# Side-chain swaps in a minibinder against a Nitrosopumilus universal stress protein

The target was a universal stress protein from an unclassified Nitrosopumilus.

Target sequence: MIRKKISRILVPLDGSKNSIRGLETAITIARGCGSTITGLYCIHEQSHSEFGKGSSNDQPSPQMKKFMDAAKVLAAQNAIDFKEKIARGEIGYTIIKTARGNPKHDMIVMGSRGRSSAKQMIFGSISNYVIHTAAMPVVIVK

Starting binder: DDDDDDDDTYIFIFFNVAGKQYMLSKPAGKNKETKLKSLLDQVFEIMEREEEEEEEKKKKKKKK

Here is the predicted structure of the unmutated complex.
Amino acid sequence: MIRKKISRILVPLDGSKNSIRGLETAITIARGCGSTITGLYCIHEQSHSEFGKGSSNDQPSPQMKKFMDAAKVLAAQNAIDFKEKIARGEIGYTIIKTARGNPKHDMIVMGSRGRSSAKQMIFGSISNYVIHTAAMPVVIVK
Amino acid sequence: DDDDDDDDTYIFIFFNVAGKQYMLSKPAGKNKETKLKSLLDQVFEIMEREEEEEEEKKKKKKKK
């Protein structure tokens, strides 16, 4: 019996199969709770290098757009309201900032790599940062 | 090779309540929806119980 309301779920997306596994799990939760999903695509800010600095990639790449469109279709096939968000910066910080922002999110759902190491709690550096920093429940799918 | 993903999918839920950190996990496999529901029910049961105990302790302190 579900009495607690999870209204907004944040799903970090990076174009990988692992991030789609996270989205699939979030959709399953959203069906049970009546939640909306924010798909957050983080564009990693390019470093200080003299020809990489300040790249004008404000616009989504064709590959990113195709991926996010597929994510929207997947959510729509499950009758889940999906809101796309694209942000630049350090990926861990951007995830936390968005989750605590406006609108505030009630849960973060992320995919992780390494099925055989799942029992040993080995997570990537971004997942580790989010786990230890988030003020709301964090769901990791391995 | 998809067999590995189906066999050993694990779901972890990390949360904080009443100053304590919790981690719940469960192998999910093909029964992911049922297992997620069970995990989430446990998460919210713990959170509700801990919040009620914290409120009760605060009320007893105020009456002193």

All structures and binding outcomes were predicted by computation, and none was measured.

## D5E and E48Q

D5E with E48Q was a probable wash in predicted binding. The binder's helical residues Asp5 and Glu48 had formed salt bridges with target Arg21 and Arg3, respectively. Glu5 kept no steady contact, while neutral Gln48 hydrogen-bonded to the backbone of target Ile2. Neither bridge appeared essential, and the starting design remained the running best.

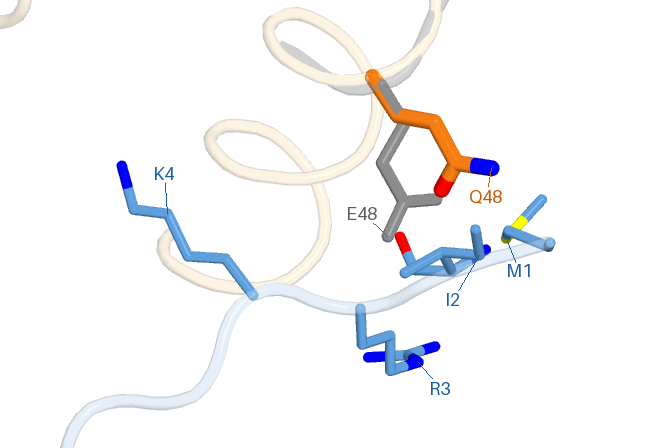
E48Q near target Met1, Ile2, Arg3 and Lys4, with the old side chain gray, the new one orange and target residues blue. In every panel, a dashed line is a polar contact in that particular model; some don't hold up in repeat predictions, and the text doesn't count them.

## Y10R and M47I

For Y10R with M47I, predicted binding was steady. In the binder's first strand, Tyr10 had rested against target Ala118 and Lys119. Arg10 gave up that packing but kept the backbone hydrogen bond to target Lys142, which needs no particular side chain. Binder position 47 made no lasting contact with either residue.

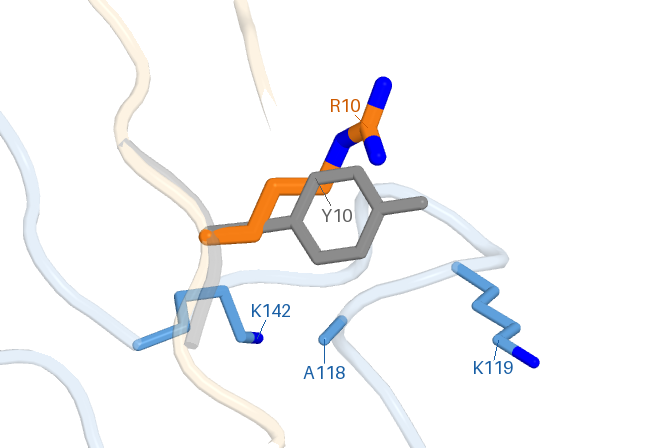
Y10R beside target Ala118, Lys119 and Lys142.

## E33Q, L40E and D41E

E33Q, L40E and D41E were evaluated together, and the prediction was strongly unfavorable. No reliable pose emerged. In the binder's second helix, Glu33 had paired with target Arg31 and leaned on Thr28, Leu40 had packed against target Ile29, and Asp41 had only grazed target Ile2. A charge facing nonpolar Ile29 was a plausible cause, although the removed salt bridge could also have mattered.

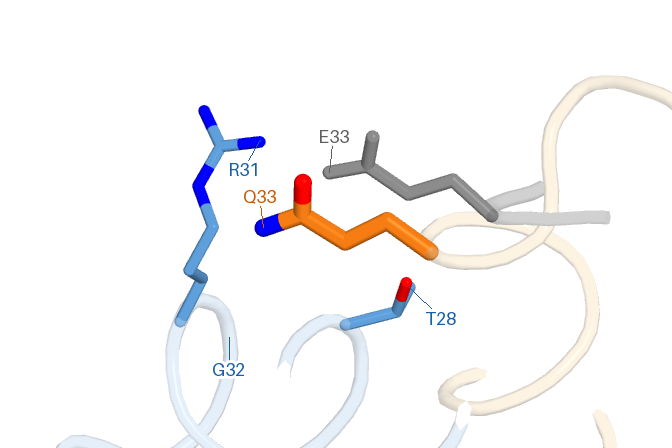
E33Q with target Thr28, Arg31 and Gly32.

## Y10F and L36V

Bearing Y10F and L36V, the binder was predicted to bind with about unchanged strength. Binder Phe10 kept the contacts of tyrosine, suggesting that the hydroxyl was dispensable. In the second helix, the smaller Val36 still met target Thr28 and Ile29 but no longer reached Thr25. Binder Lys32 gained a salt bridge to target Glu24, with no evident net benefit.

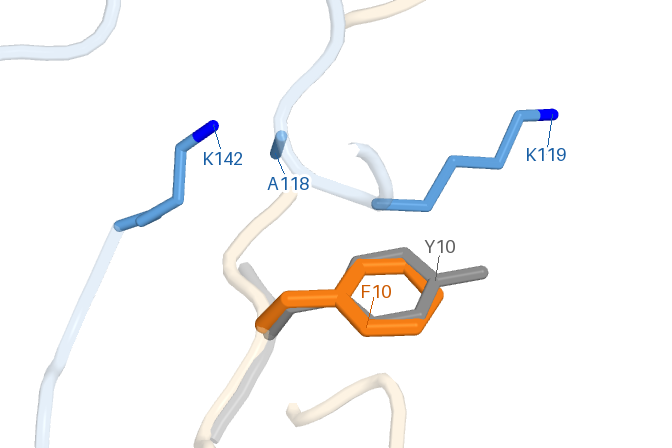
Y10F next to target Ala118, Lys119 and Lys142.

## Y10L, F14P and N16S

The variant with Y10L, F14P and N16S had far lower predicted affinity than the running best. It yielded no trustworthy pose. All these swaps lay in the binder's first strand, where Phe14 had packed against target Phe123, Ile131 and Ile140 and made a backbone hydrogen bond with Val138. Proline lacks an amide hydrogen and distorts strands, making it the likeliest cause, though it was not tested alone. Binder Asn16 had merely brushed target Ala134.

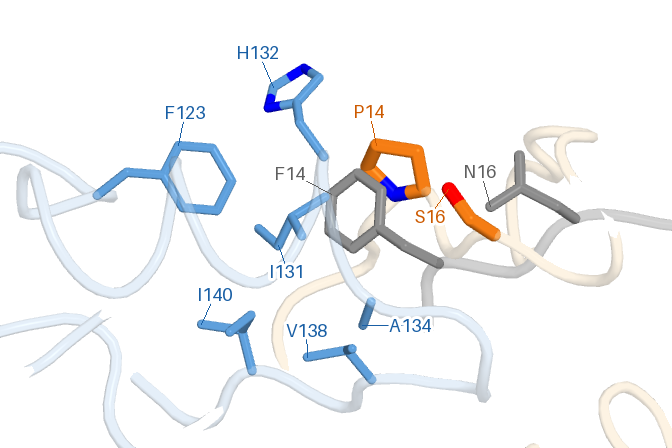
F14P and N16S with target Phe123, Ile131, His132, Ala134, Val138 and Ile140.

## T9L, L36I and M47I

T9L, L36I and M47I together probably made no difference to computed binding. Binder Ile36 kept the packing of leucine on target Thr28 and Ile29 and lost that on Thr25. Binder Leu9, in a loop, only skimmed target Arg21 and Lys142, much as threonine had, and Ile47 found no stable partner.

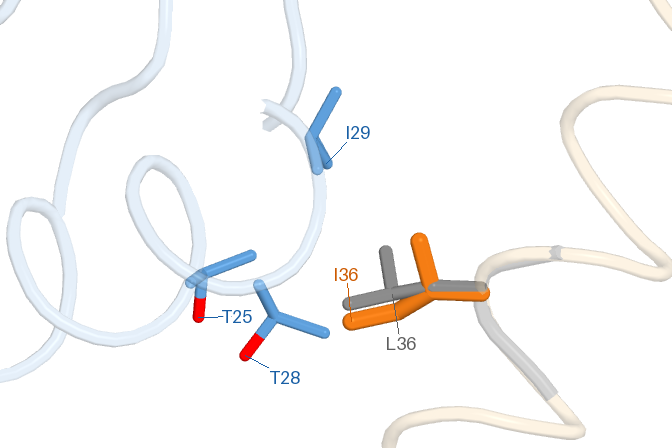
L36I against target Thr25, Thr28 and Ile29.

## I13Y and L40E

For I13Y with L40E, predicted binding was much lower. The complex could not be modelled with confidence. Binder Ile13 had packed from the first strand onto target Val139, where a bulky tyrosine may not have fitted. L40E had now appeared in both this variant and an earlier steep loss, which pointed to a poor match between glutamate and target Ile29 without proving it.

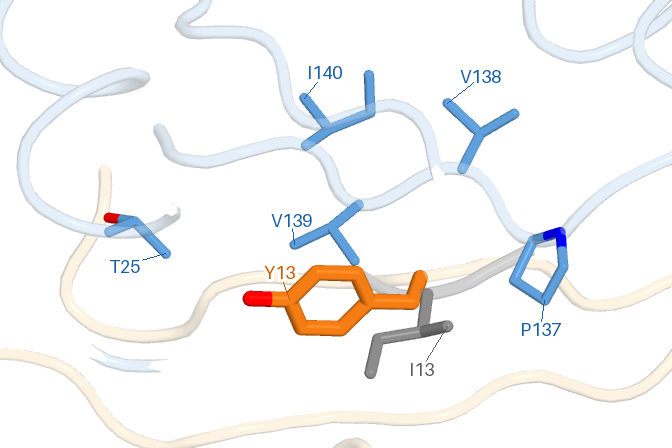
I13Y, with the variant laid onto the earlier design's pose, near target Thr25, Pro137, Val138, Val139 and Ile140.

## D4Q and F14W

The computed call on D4Q with F14W was neutral. Binder Trp14 retained the backbone bond to target Val138 and the packing on Ile131, but not that on Phe123 and Ile140. A larger aromatic ring thus seemed tolerated without being helpful. Binder Gln4 lost the faint contact of aspartate with target Arg115.

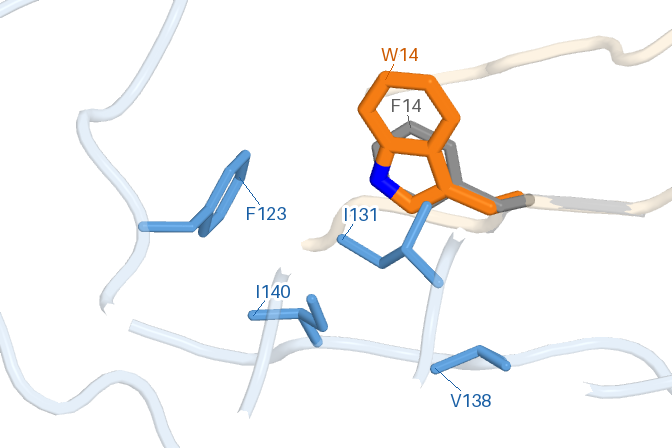
F14W among target Phe123, Ile131, Val138 and Ile140.

## D5E and D8N

With D5E and D8N, the binder was expected to hold the target about as strongly as before. Binder Glu5 again lacked the bridge to target Arg21, and Asn8 in the adjoining loop only grazed target Ala118 and Lys142. This acidic stretch appeared to contribute little.

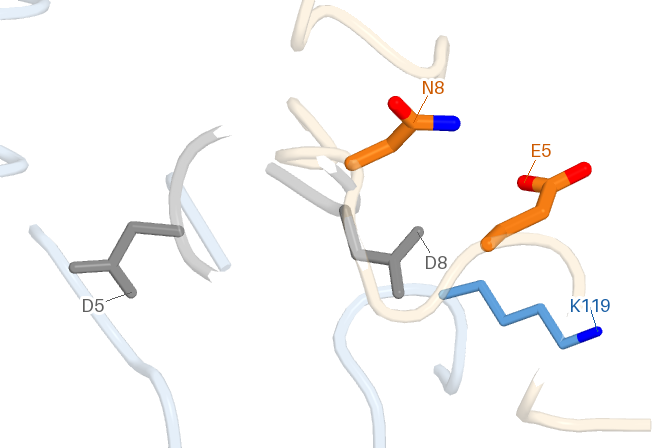
D5E and D8N, with the old binder laid onto the new pose and target Lys119 drawn.

## D5E and F15H

Predicted affinity for the D5E and F15H variant was lower than for the running best. Binder Phe15, in the first strand, had packed on target Pro137. His15 touched both Pro137 and Met136, and binder Asn16 gained hydrogen bonds to the target backbone at Ile131 and Ala134, so the contacts did not explain the decline. Since D5E had been tolerated elsewhere, the more polar histidine was the likelier cause.

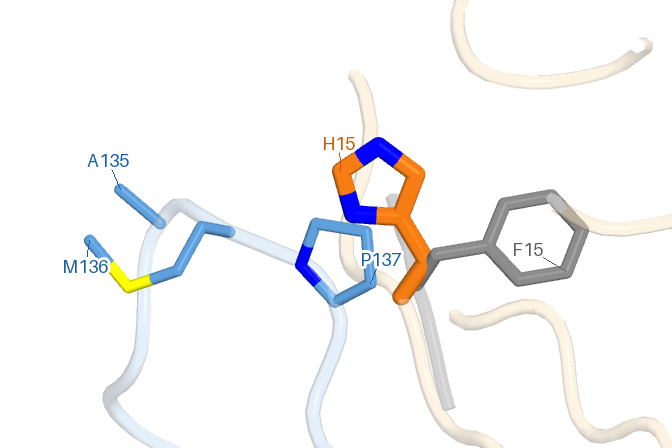
F15H beside target Ala135, Met136 and Pro137.

## D5E, T9L and L36I

D5E, T9L and L36I amounted to a probable wash in the prediction. Each behaved as before: binder Glu5 lost target Arg21, Leu9 stayed marginal, and Ile36 lay against target Thr28 and Ile29. The starting design was still the running best.

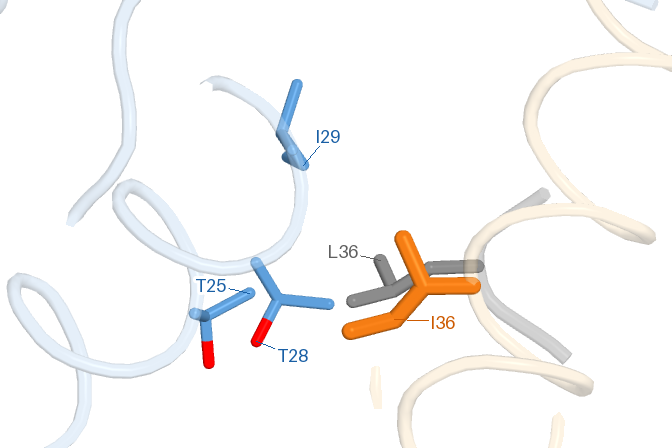
L36I facing target Thr25, Thr28 and Ile29.

## D1S and L36I

For D1S with L36I, predicted binding was higher, and this variant became the running best. Neither residue at binder position 1 held a steady contact, and Ile36 packed as in earlier variants. Elsewhere, binder Thr9 gained a hydrogen bond to target Arg21, Ile11 met target Val141, and Phe14 met target Met121. The earlier, neutral L36I variants had both lacked Thr9, so the gain could have involved that residue, D1S or their combination with Ile36.

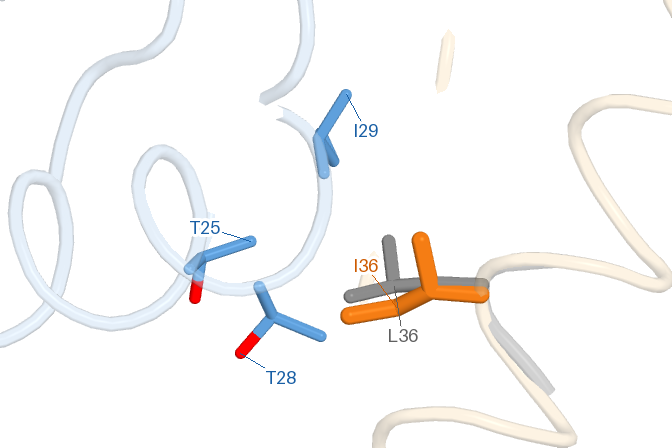
L36I alongside target Thr25, Thr28 and Ile29.

## D5E, Y10R and E48Q

On the new running best, D5E, Y10R and E48Q were computed to be neutral and were not kept. Binder Asp5 already lacked a steady partner here. Arg10 retained target Ala118 and the backbone bond to Lys142 while losing Lys119. Binder Gln48 gave up the salt bridge to target Arg3, again at no apparent cost.

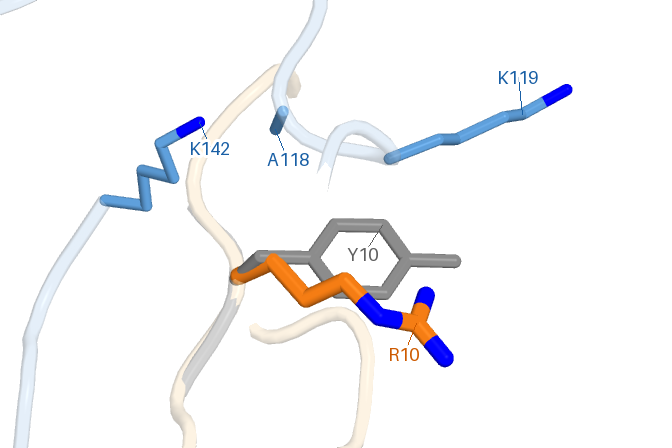
Y10R near target Ala118, Lys119 and Lys142.

## D6E, L40F and F44D

Bearing D6E, L40F and F44D, the binder was predicted to bind more strongly, and it became the running best. Binder Leu40 had touched target Ile2 and Ile29, and the larger Phe40 also reached Arg3 and Met107. One helical turn along, Phe44 had packed on target Ile2, Lys4 and Ile6, whereas Asp44 lay against Met1 and hydrogen-bonded to the Ile2 backbone.

Binder Val43 also met target Ile2, and position 6 remained without a steady contact. Fuller nonpolar packing beside a polar anchor may have outweighed the new proximity of binder Lys37 to like-charged target Arg3 and the loss of the recent contacts with target Val141 and Met121. No swap was isolated.

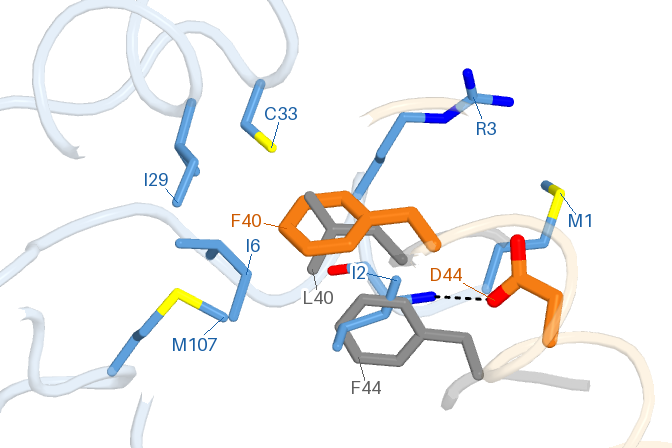
L40F and F44D with target Met1, Ile2, Arg3, Ile6, Ile29, Cys33 and Met107.

## I11S, F12Y and K32Y

The variant with I11S, F12Y and K32Y fell far below the running best in predicted affinity. Binder Tyr12 kept target Phe123, Lys142 and the backbone bond to Ile140, but lost Met121. Binder Ser11, like isoleucine, touched the target only lightly. In the second helix, Tyr32 gained a hydrogen bond to target Thr25 and packed on Thr25 and Thr28, while binder Ile36 lost Thr28. A more polar strand or crowding along the helix could have been responsible.

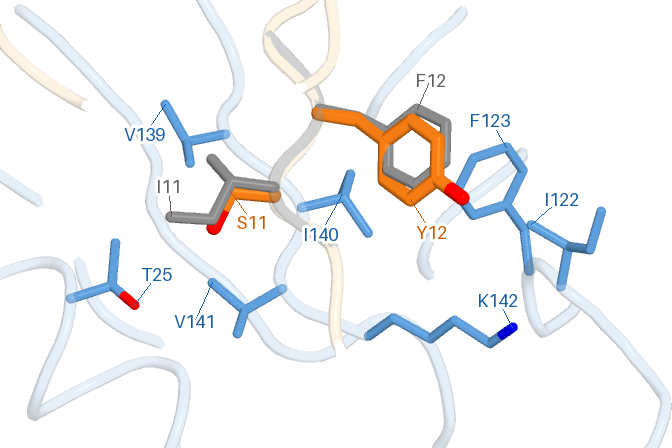
F12Y and I11S with target Thr25, Ile122, Phe123, Val139, Ile140, Val141 and Lys142.

## D8E, F14L and D44S

D8E, F14L and D44S together were a probable large impairment to computed binding. Binder Leu14 kept target Ile131 and the Val138 backbone bond but lost Phe123 and Ile140, while Glu8 stayed peripheral. Ser44 held neither target Met1 nor Ile2, and binder Phe40 also lost Ile2. Tryptophan at position 14 had shed the same contacts harmlessly, so suspicion fell on D44S, although leucine's smaller size may have contributed.

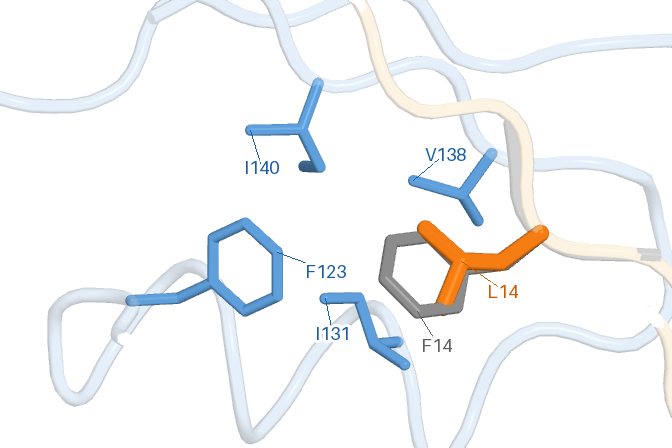
F14L among target Phe123, Ile131, Val138 and Ile140.

## Y10M, I11L and D44M

For Y10M, I11L and D44M, predicted binding was sharply lower. The binder's strand lost little, as Met10 packed on target Ala118 and Lys119, and Leu11 on Val141. Binder Met44, however, traded the Met1 contact and Ile2 hydrogen bond for packing on target Arg3. Binder Phe40 lost Arg3 and Val43 lost Ile2, suggesting a looser hold on the target's N-terminus.

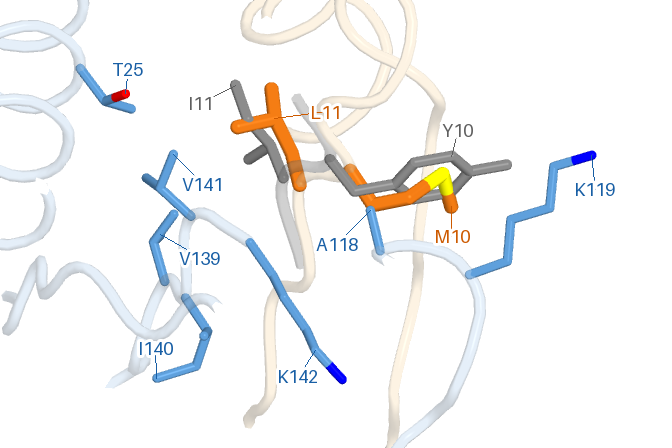
Y10M and I11L with target Thr25, Ala118, Lys119, Val139, Ile140, Val141 and Lys142.

## T9L and D44M

The computed call on T9L with D44M was strongly unfavorable. Binder Leu9 could not keep threonine's hydrogen bond to target Arg21, and Met44 made no stable contact. Binder Gln21 also lost its bond to the target Ile131 backbone. The recurrence of D44M implicated it, but T9L had previously been tolerated only in a design lacking the Thr9 bond.

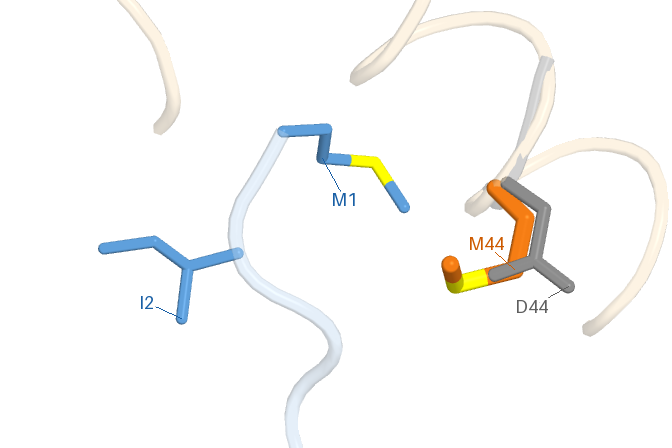
D44M near target Met1 and Ile2.

## F15Q and D44Y

With F15Q and D44Y, the binder was predicted to bind much less strongly. Its pose shifted, and binder Tyr44 packed on target Ile6 instead of holding Met1 and Ile2. Binder Gln15 left target Pro137 for Ile131 and a backbone bond with Val138, while Tyr10 lost target Ala118 and Lys142. The strand appeared to have slipped along its partner, and either swap could have prompted this.

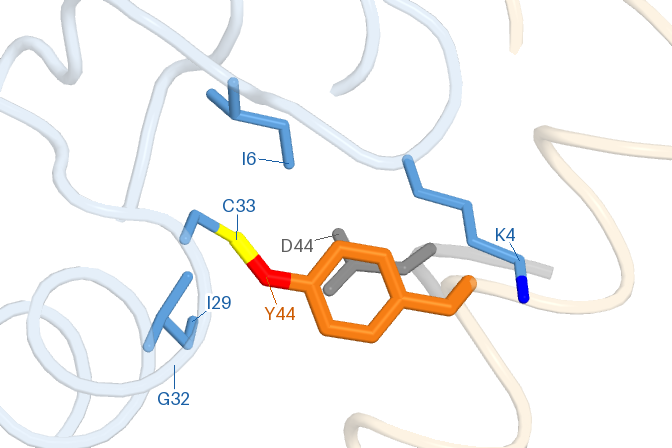
D44Y, with the old binder laid onto the new pose, near target Lys4, Ile6, Ile29, Gly32 and Cys33.

## Final design

The best design overall carried D1S, D6E, L36I, L40F and F44D. It had a confidently modelled interface and was predicted to bind better than the starting design.

Final sequence: SDDDDEDDTYIFIFFNVAGKQYMLSKPAGKNKETKIKSLFDQVDEIMEREEEEEEEKKKKKKKK

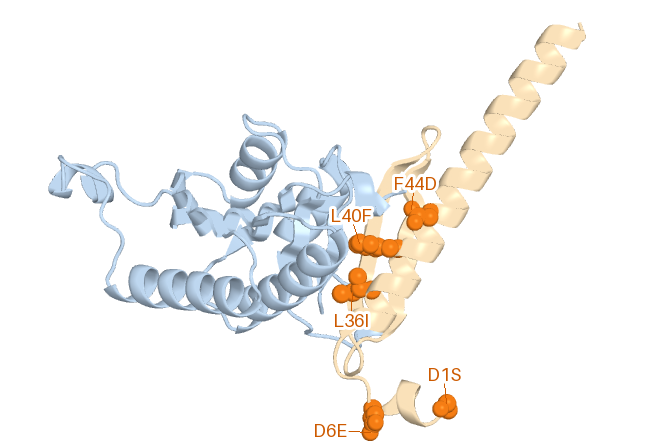
The final complex, with the target pale blue, the binder pale orange and side chains differing from the start as orange spheres.

## What the predictions favor

The predictions favored a binder strand whose backbone paired at positions 10, 12 and 14 with target Lys142, Ile140 and Val138. Aromatic residues at binder positions 12 and 14 covered the nonpolar patch of target Met121, Phe123, Ile131 and Ile140, while Ile13 and Phe15 lay on target Val139 and Pro137. Binder position 10 accepted tyrosine, phenylalanine or arginine.

Along the binder's second helix, the preferred arrangement was an aliphatic residue at 36 against target Thr28 and Ile29, phenylalanine at 40 reaching target Ile2 and Met107, and aspartate at 44 bonding to the target's N-terminal backbone. Binder Thr9 and Glu33 supplied polar links to target Arg21 and Arg31, whereas the salt bridges from binder positions 5 and 48 seemed dispensable.

The changes to avoid, all inferred from combined swaps, were proline in the strand, more polar residues at binder positions 11 to 13 or 15, glutamate at 40, and replacement of Asp44 once Phe40 was present.